# Reshaping a minibinder against a RAMA domain protein

Target sequence: MKYIEEPDITLEMLINVGLIDVGTILYASSDNAVTAILNVDGSITLTLNGLTKKYPYPSGAARAIRGVSISGWVFWRVKENNQFIELLKIKKRYLDL

Starting binder sequence: SLESQVDSLFKRVKGGSGELEPQDIVDIIVDKYHDYATQEDFKLYNKLVEKNYEKIEKNMNRDFFREMVKEFLRIIKRRQ

A model of the two together, with the target as the first chain:
């Protein structure tokens, strides 16, 4: 199957090629006031109700907010040129390199 | 290959802080396969994991994780 052969793309890989920067603010698609911080190893730091946790991949952080499993690549957005774009769009740029 | 995908995914799911929970499997599957599956596929998979929660929790190793990944891939296949 084609999807079995697709490489496993991480946020750390995107950082390493310069497509996204360490410390980038990630915005929740459900509420732009809910934000998280991208770490150097591709993990995401999120503070909810005064509790700060580090999530190794974006979908784990997304579940912390939504209460169900959803794609963090679609759920988390960055601000680019005054627009909110999904992390997925940045991942697609990596796939086009 | 399936084995290299399982290795990569297992390493990522195990990289989280705290104890590994069955719901973390659903999260990493959603994270990996968001472009290849529908919300219905993920709902079916989540129900499978919930139904088998205790078995999964007690047996989480690399070989069992492989079987969990294969179960998800079967859900996608049946739809096609």
């Amino acid at each position: 199957m084609k999807y079995i052969e697709e490489p496993d793309i991480t946020l750390e890989m995107l950082i390493n090629v310069g497509l996204i920067d360490v410390g980038t603010i990630l915005y929740a698609s459900s509420d732009n006031a809910v934000t998280a911080i991208l770490n150097v190893d591709g993990s995401i730091t999120l503070t909810l109700n005064g509790l700060t946790k580090k999530y190794p991949y974006p979908s784990g952080a997304a579940r912390a907010i939504r209460g169900v499993s959803i794609s963090g690549w679609v759920f988390w957005r960055v601000k680019e040129n005054n627009q909110f774009i999904e992390l997925l769009k940045i991942k697609k740029r990596y796939l086009d390199l | 290959s399936l084995e290299s995908q399982v290795d990569s995914l297992f390493k990522r799911v195990k990289g989280g802080s705290g104890e590994l929970e069955p719901q973390d499997i659903v999260d990493i599957i959603v994270d990996k396969y968001h472009d290849y599956a529908t919300q219905e596929d993920f709902k079916l998979y989540n129900k499978l994991v919930e139904k088998n929660y205790e078995k999964i929790e007690k047996n989480m190793n690399r070989d069992f994780f492989r079987e969990m990944v294969k179960e998800f891939l079967r859900i996608i296949k049946r739809r096609q």

The target was a RAMA domain-containing protein from Sphingobacteriaceae, possibly a single domain of it, and the binder was an 80-residue helical minibinder. At the start, the binder's helix 2 lay across the target's Tyr57, Ser59, Arg63 and the stretch from Ser69 to Trp73, while helices 1 and 4 met the target's N-terminal segment.

All structures and outcomes here were computed, with no affinities measured. Each mutant was built on, and compared with, the best design so far, called the current lead.

## 1. D27N

The binder's Asp27, in helix 2, formed a salt bridge with the target's Arg63, hydrogen-bonded to Ser69 and touched Tyr57. With asparagine there, the mutant ranked worse and could not be placed reliably. Since the side chains are similar in size, the lost negative charge was the likely cause.

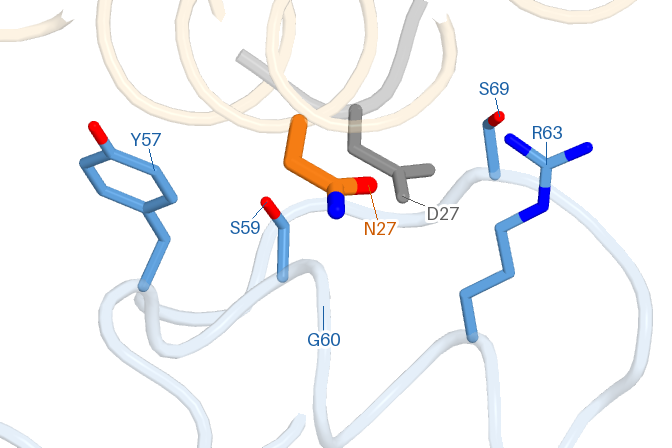
D27N, with the old side chain in gray, the new one in orange, and target residues including Tyr57, Arg63 and Ser69 in blue. Here and below, any dashes link polar atoms that lie close in one sampled model; a bond that most other predictions lack is treated as absent in the text.

## 2. V26H

Val26, in the binder's helix 2, rested against the target's Ser69. Histidine was predicted to diminish binding. No dependable bound arrangement emerged, so crowding by the larger, more polar ring was only a possibility.

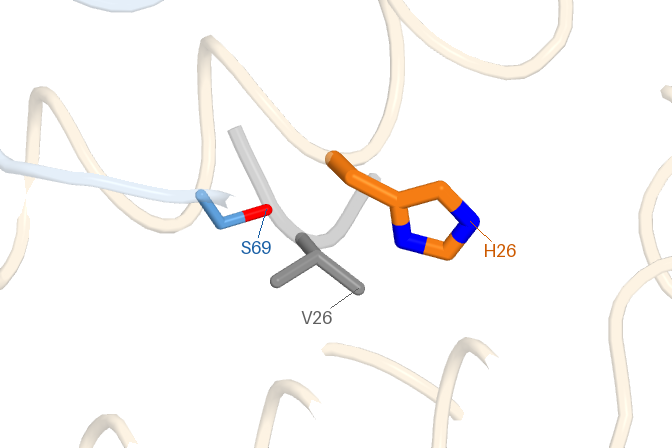
V26H beside the target's Ser69.

## 3. V30Q/D31Y/K77M

In the binder's helix 2, Val30 touched the target's Ile70 and Ser71, while Asp31 hydrogen-bonded to its Ser59 and Trp73. Lys77 in helix 4 touched the target's Met1. This mutant ranked far worse, and its placement was uncertain. Tyrosine may have disrupted the aspartate's hydrogen bonds, but no replacement could be singled out.

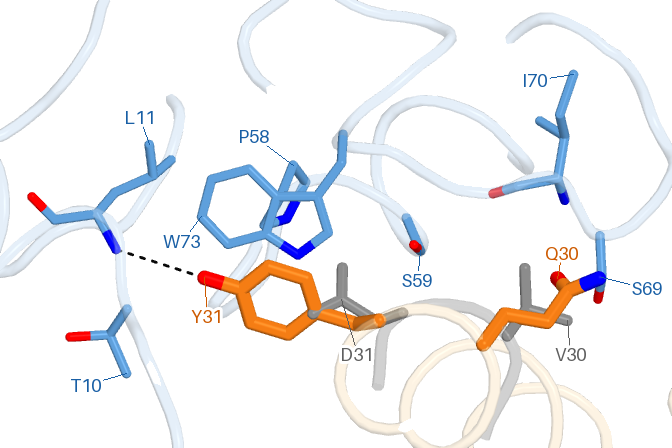
D31Y and V30Q among target residues including Ser59, Ile70 and Trp73.

## 4. K70L

Lys70, in the binder's helix 4, had no lasting contact with the target. Leucine left the ranking about the same. It made no lasting contact either, which probably explained why removing the charge mattered so little.

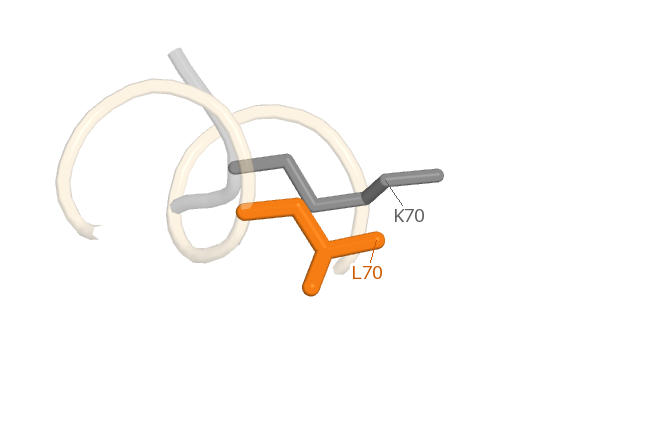
K70L, with no target residue near enough to draw.

## 5. H34N

The binder's His34, in helix 2, lay against the target's Ser71, Trp73, Leu88 and Lys91. Predicted binding hardly changed with asparagine. Of those partners it kept only Ser71, while the binder's Asp31 traded a hydrogen bond to the target's Trp73 for one to its Gly72 backbone. A smaller polar residue seemed sufficient.

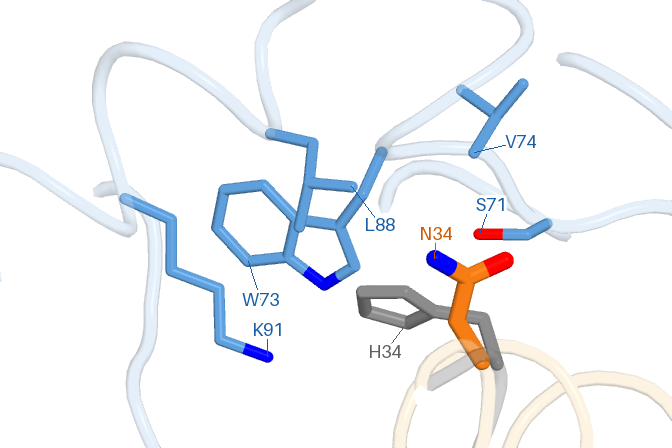
H34N near the target's Ser71, Trp73, Leu88 and Lys91.

## 6. N46D

Asn46, in the binder's helix 3, had no consistent partner on the target. Aspartate was predicted to boost binding, and this mutant became the current lead.

Asp46 hydrogen-bonded to both the side chain and backbone of the target's Ser69. A carboxylate is a stronger acceptor than an amide, which may have helped it hold this loop. The gain came even though the binder's Gln23 and Val26 let go of Ser69, and its Asp24 lost a salt bridge to the target's Arg63.

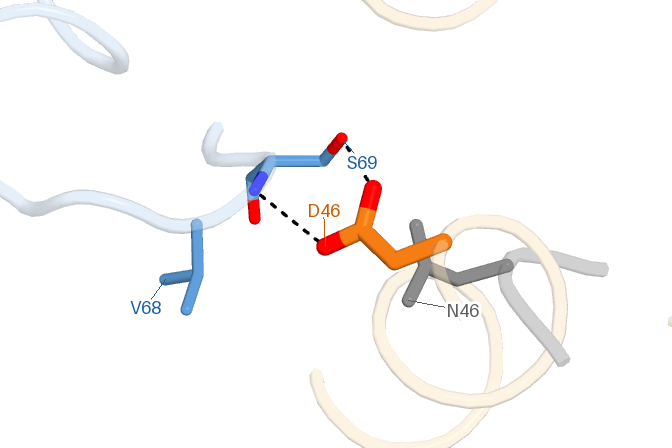
N46D beside the target's Val68 and Ser69.

## 7. K77E

The binder's Lys77 leaned on the target's Met1 from helix 4. Reversing its charge made little difference to the ranking, and the replacement was not kept. Glutamate still touched Met1, suggesting a contact indifferent to charge.

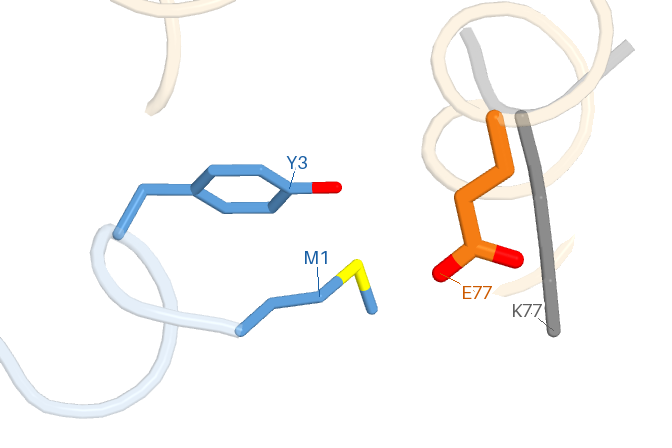
K77E near the target's Met1 and Tyr3.

## 8. H34F

In the current lead, His34 hydrogen-bonded to the target's Ser71 and Lys91 and touched Trp73 and Leu88. The phenylalanine mutant ranked worse. Its ring met only the target's Ser71 and Val74. Because asparagine had been tolerated earlier, the position may have preferred a polar side chain to a bulkier, nonpolar one.

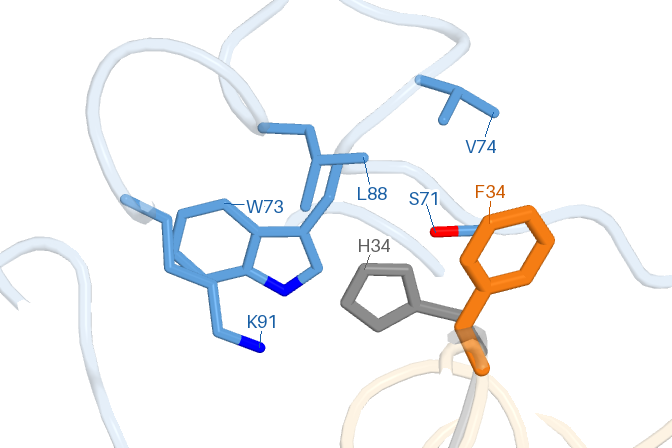
H34F with the target's Ser71, Trp73, Val74, Leu88 and Lys91.

## 9. G16P/V30I/K70L

The binder's loop residue Gly16 grazed the target's Pro56, and Val30 in helix 2 only brushed the target's Ser59 and Ser69 to Ser71. The binder's Lys70 had no regular partner. Together, the replacements were predicted to boost binding greatly, and all were carried forward in the current lead.

Pro16 settled against the target's Lys53, Tyr55 and Pro56, and Ile30 against its Ser69, while Leu70 stayed out of the interface. The binder's Arg12 also gained a backbone hydrogen bond to the target's Tyr57. Proline may have stiffened the loop while adding nonpolar surface, and isoleucine may have filled space better. K70L had been neutral alone, but the other two were never separated.

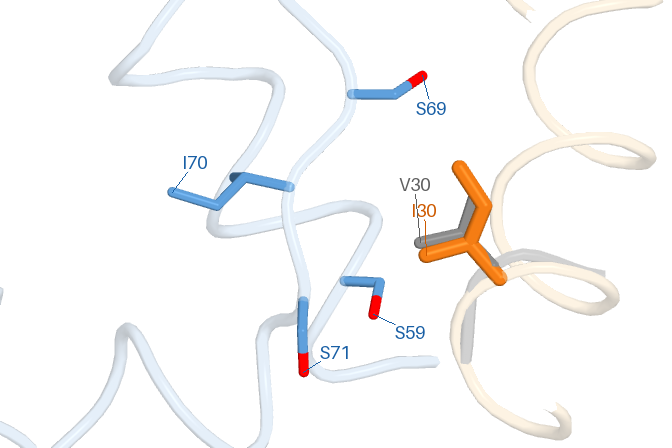
V30I beside the target's Ser59, Ser69, Ile70 and Ser71.

## 10. I28V

Ile28, in the binder's helix 2, sat against the target's Tyr57. Trimming it to valine was predicted to diminish binding. Valine still reached the ring, perhaps less snugly, and the binder's Gln5 lost contacts with the target's Tyr3, Ile4 and Glu6. The missing carbon may have let helix 1 shift.

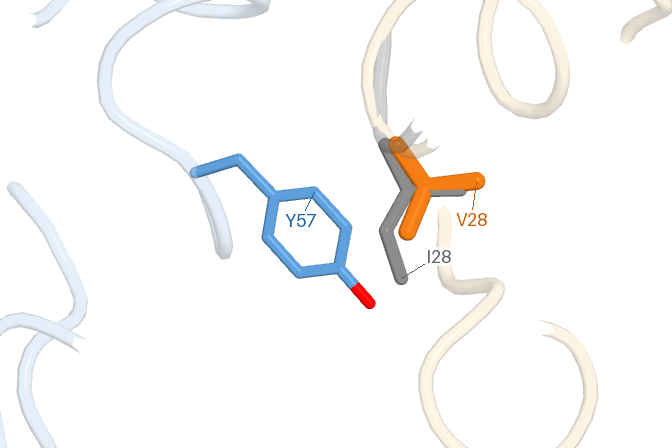
I28V next to the target's Tyr57.

## 11. D35S

The binder's Asp35, in helix 2, formed a salt bridge with the target's Lys92. Serine ranked about level with the current lead and was not adopted. It gave up the bridge and merely skimmed the target's Leu88, so the ion pair probably contributed little.

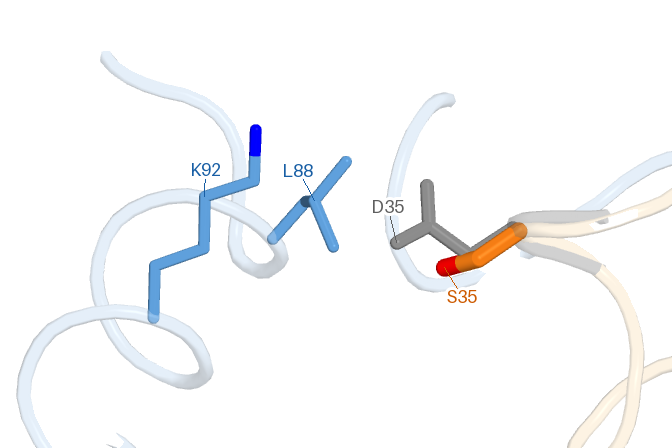
D35S near the target's Leu88 and Lys92.

## 12. F42S

From helix 3, the binder's Phe42 covered the target's Ser69, Ile70 and Ser71. Predicted binding fell sharply with serine. The small side chain scarcely reached Ser69, and the binder's loop lost contacts with the target's Lys53, Pro56 and Tyr57. The ring's broad surface probably helped seat the whole binder.

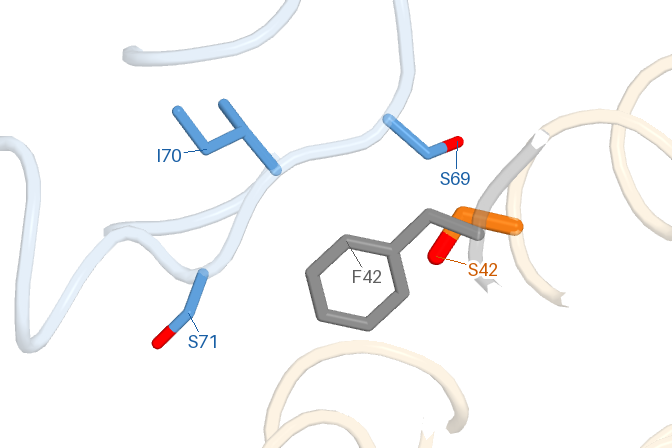
F42S facing the target's Ser69, Ile70 and Ser71.

## 13. V13Y

The binder's loop residue Val13 made only glancing contact with the target's Tyr57. Tyrosine ranked worse. It pressed against the target's Pro56 and Tyr57, but the binder's Arg12 lost its backbone hydrogen bond to Tyr57, and its Lys14 came off Pro56. The added bulk may have displaced more useful interactions than it supplied.

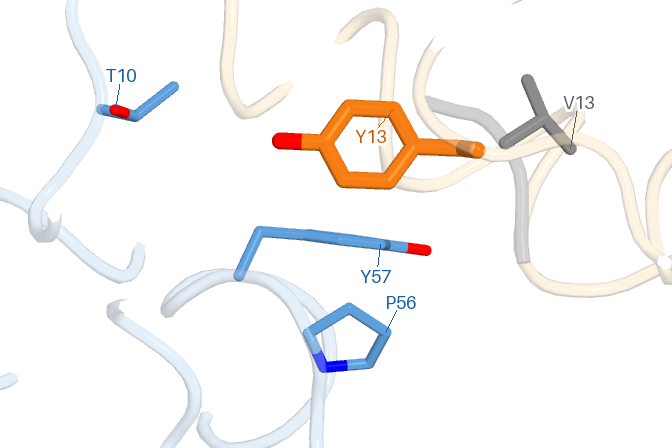
V13Y near the target's Thr10, Pro56 and Tyr57.

## 14. D27L

Asp27 in the current lead touched the target's Gly60 and paired with its Arg63. Leucine was predicted to diminish binding greatly, and no trustworthy placement was found. As with asparagine, the likely problem was leaving Arg63 without its acidic partner, now made harsher by a nonpolar side chain.

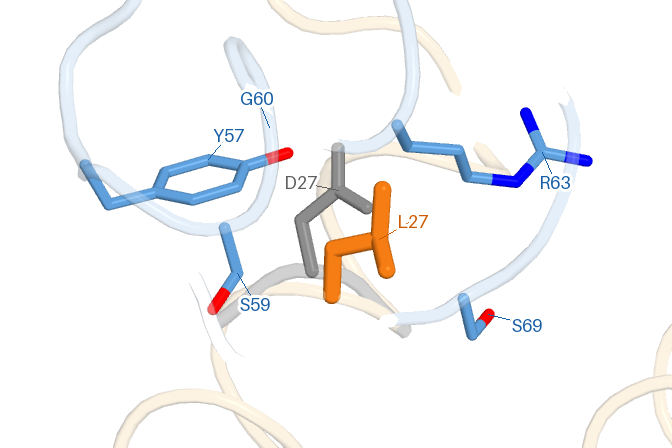
D27L among target residues including Gly60, Arg63 and Ser69.

## 15. D35T

The binder's Asp35, partner of the target's Lys92, was replaced with threonine. The ranking held roughly steady, and the current lead stayed. Threonine only brushed the target's Glu6 and Leu88, again suggesting that this salt bridge was dispensable.

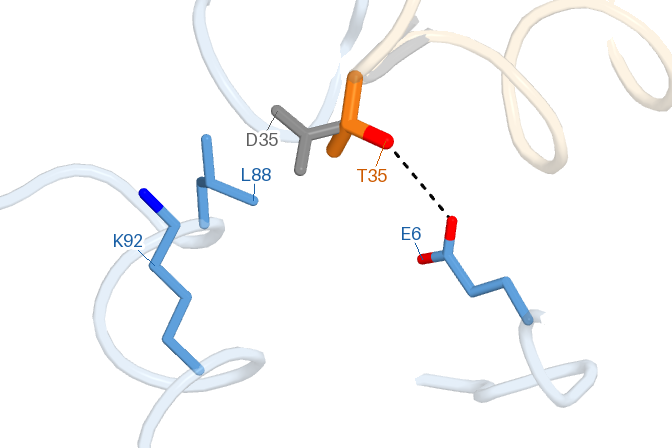
D35T with the target's Glu6, Leu88 and Lys92.

## 16. K14M/K32W/K77V

The binder's loop residue Lys14 touched the target's Pro56 and hydrogen-bonded through its own backbone to Tyr57. Lys32 in helix 2 bonded to the target's backbone at Glu6 and Pro7, and Lys77 in helix 4 grazed the target's Tyr3. The combination ranked far worse.

Met14 lost regular contact, Trp32 kept only a contact with the target's Asp8, and Val77 met its Met1. The lost hydrogen bonds were a plausible cause, though the replacements' effects could not be separated.

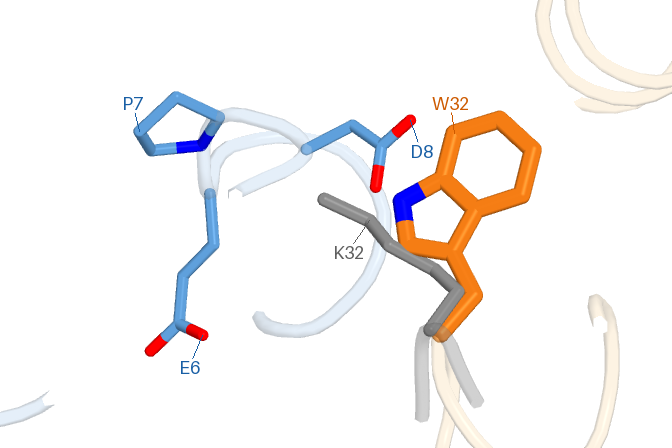
K32W beside the target's Glu6, Pro7 and Asp8.

## 17. V13A/Y33R/Y36L

The binder's Val13 lightly touched the target's Tyr57. In helix 2, Tyr33 and Tyr36 both lay against the target's Tyr3, with Tyr36 also touching its Lys2 and hydrogen-bonding to its Glu6. A large drop in binding was predicted.

Ala13 gained a backbone hydrogen bond to Tyr57, and Arg33 a salt bridge to Glu6. However, Leu36 retained only Tyr3, and the binder's Gln5 lost its hydrogen bonds to the target's backbone. Together, the replacements may have loosened the hold on the N-terminal segment.

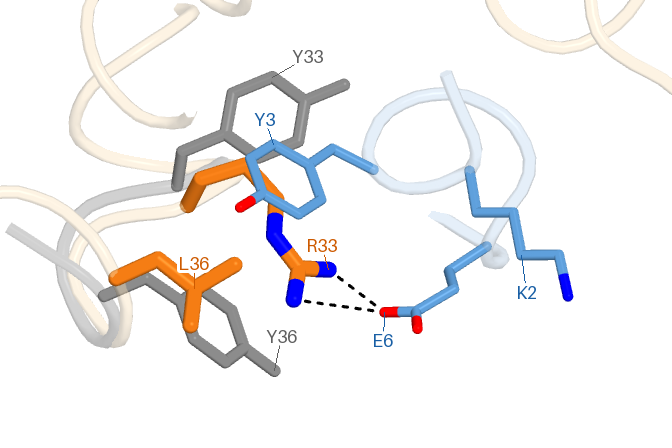
Y36L and Y33R near the target's Lys2, Tyr3 and Glu6.

## 18. Q5N/R12S/D27Y

In the binder's helix 1, Gln5 hydrogen-bonded to the target's backbone at Tyr3, Ile4 and Glu6, while Arg12 paired with the target's Asp8 and contacted Thr10 and Tyr57. The binder's Asp27 paired with the target's Arg63. This mutant ranked far worse.

Asn5 hardly reached the target, Ser12 had no stable contact, and Tyr27 touched Arg63 without a salt bridge. Shorter reach and lost charges could each have contributed.

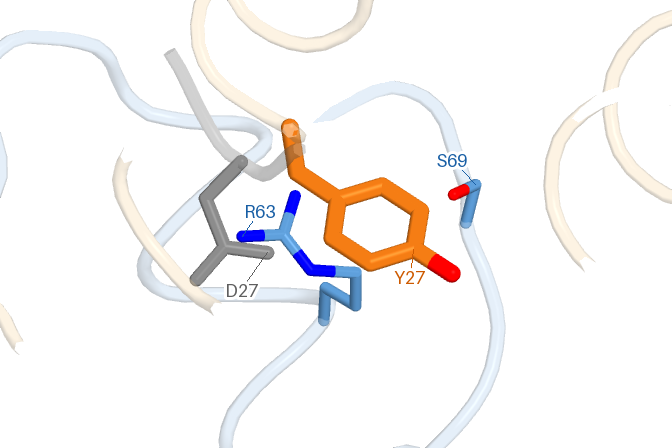
D27Y near the target's Arg63 and Ser69, with the old binder overlaid on the new pose.

## 19. K14M/D31W/H34F

The binder's Lys14 contacted the target's Pro56 and Tyr57. In helix 2, Asp31 hydrogen-bonded to the target's Ser59 and Trp73, and His34 to its Ser71 and Lys91. These replacements were predicted to diminish binding greatly.

Trp31 spread over the target's Leu11, Tyr57, Pro58 and Trp73 and bonded to its Ile9 backbone, but abandoned Ser59. Phe34 made no hydrogen bonds, and Met14 disengaged. Extra nonpolar contact apparently could not offset the polar losses, though no single cause was isolated.

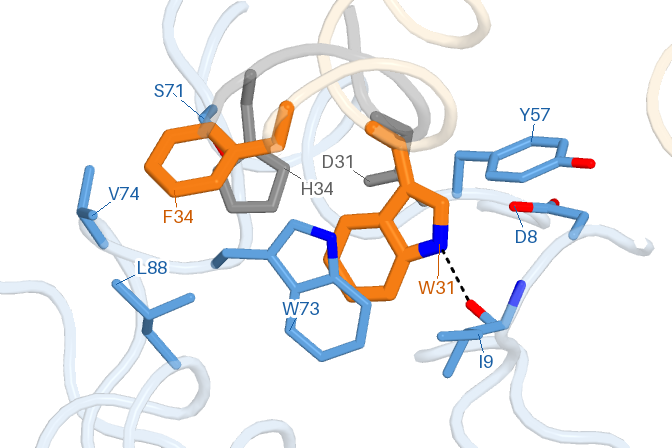
D31W and H34F among target residues including Ile9, Tyr57, Ser71 and Trp73.

## What the predictions favor

The best design overall was mutant 9, which carried G16P/V30I/N46D/K70L and ranked far better than the start, with a confidently predicted interface.

Final binder sequence: SLESQVDSLFKRVKGPSGELEPQDIVDIIIDKYHDYATQEDFKLYDKLVEKNYEKIEKNMNRDFFREMVLEFLRIIKRRQ

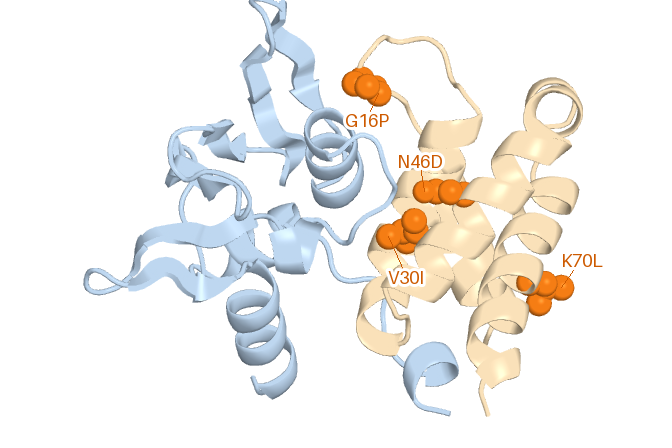
The final complex, with the target in pale blue, the binder in pale orange and side chains that differ from the start as orange spheres.

Along the binder's helix 2, the predictions favored an acidic Asp27 facing the target's Arg63, isoleucine over valine at 28 against its Tyr57, and a polar residue at 34. In helix 3, they favored the broad ring of Phe42 and the carboxylate of Asp46 on the target's Ser69 loop.

Evidence from combined replacements was less direct. It supported nonpolar Pro16 and Ile30 in the binder, a compact hydrogen-bonding Asp31, and long polar or aromatic side chains (Gln5, Arg12, Lys32, Tyr33 and Tyr36) along the target's N-terminal segment. Binder positions 35, 70 and 77 tolerated the single replacements tried.

The predictions argued against neutralizing the binder's Asp27, shrinking its residues at 28 or 42, or adding bulky rings at 13, 26 and probably 31. Extra contact did not pay when it came at the expense of existing hydrogen bonds.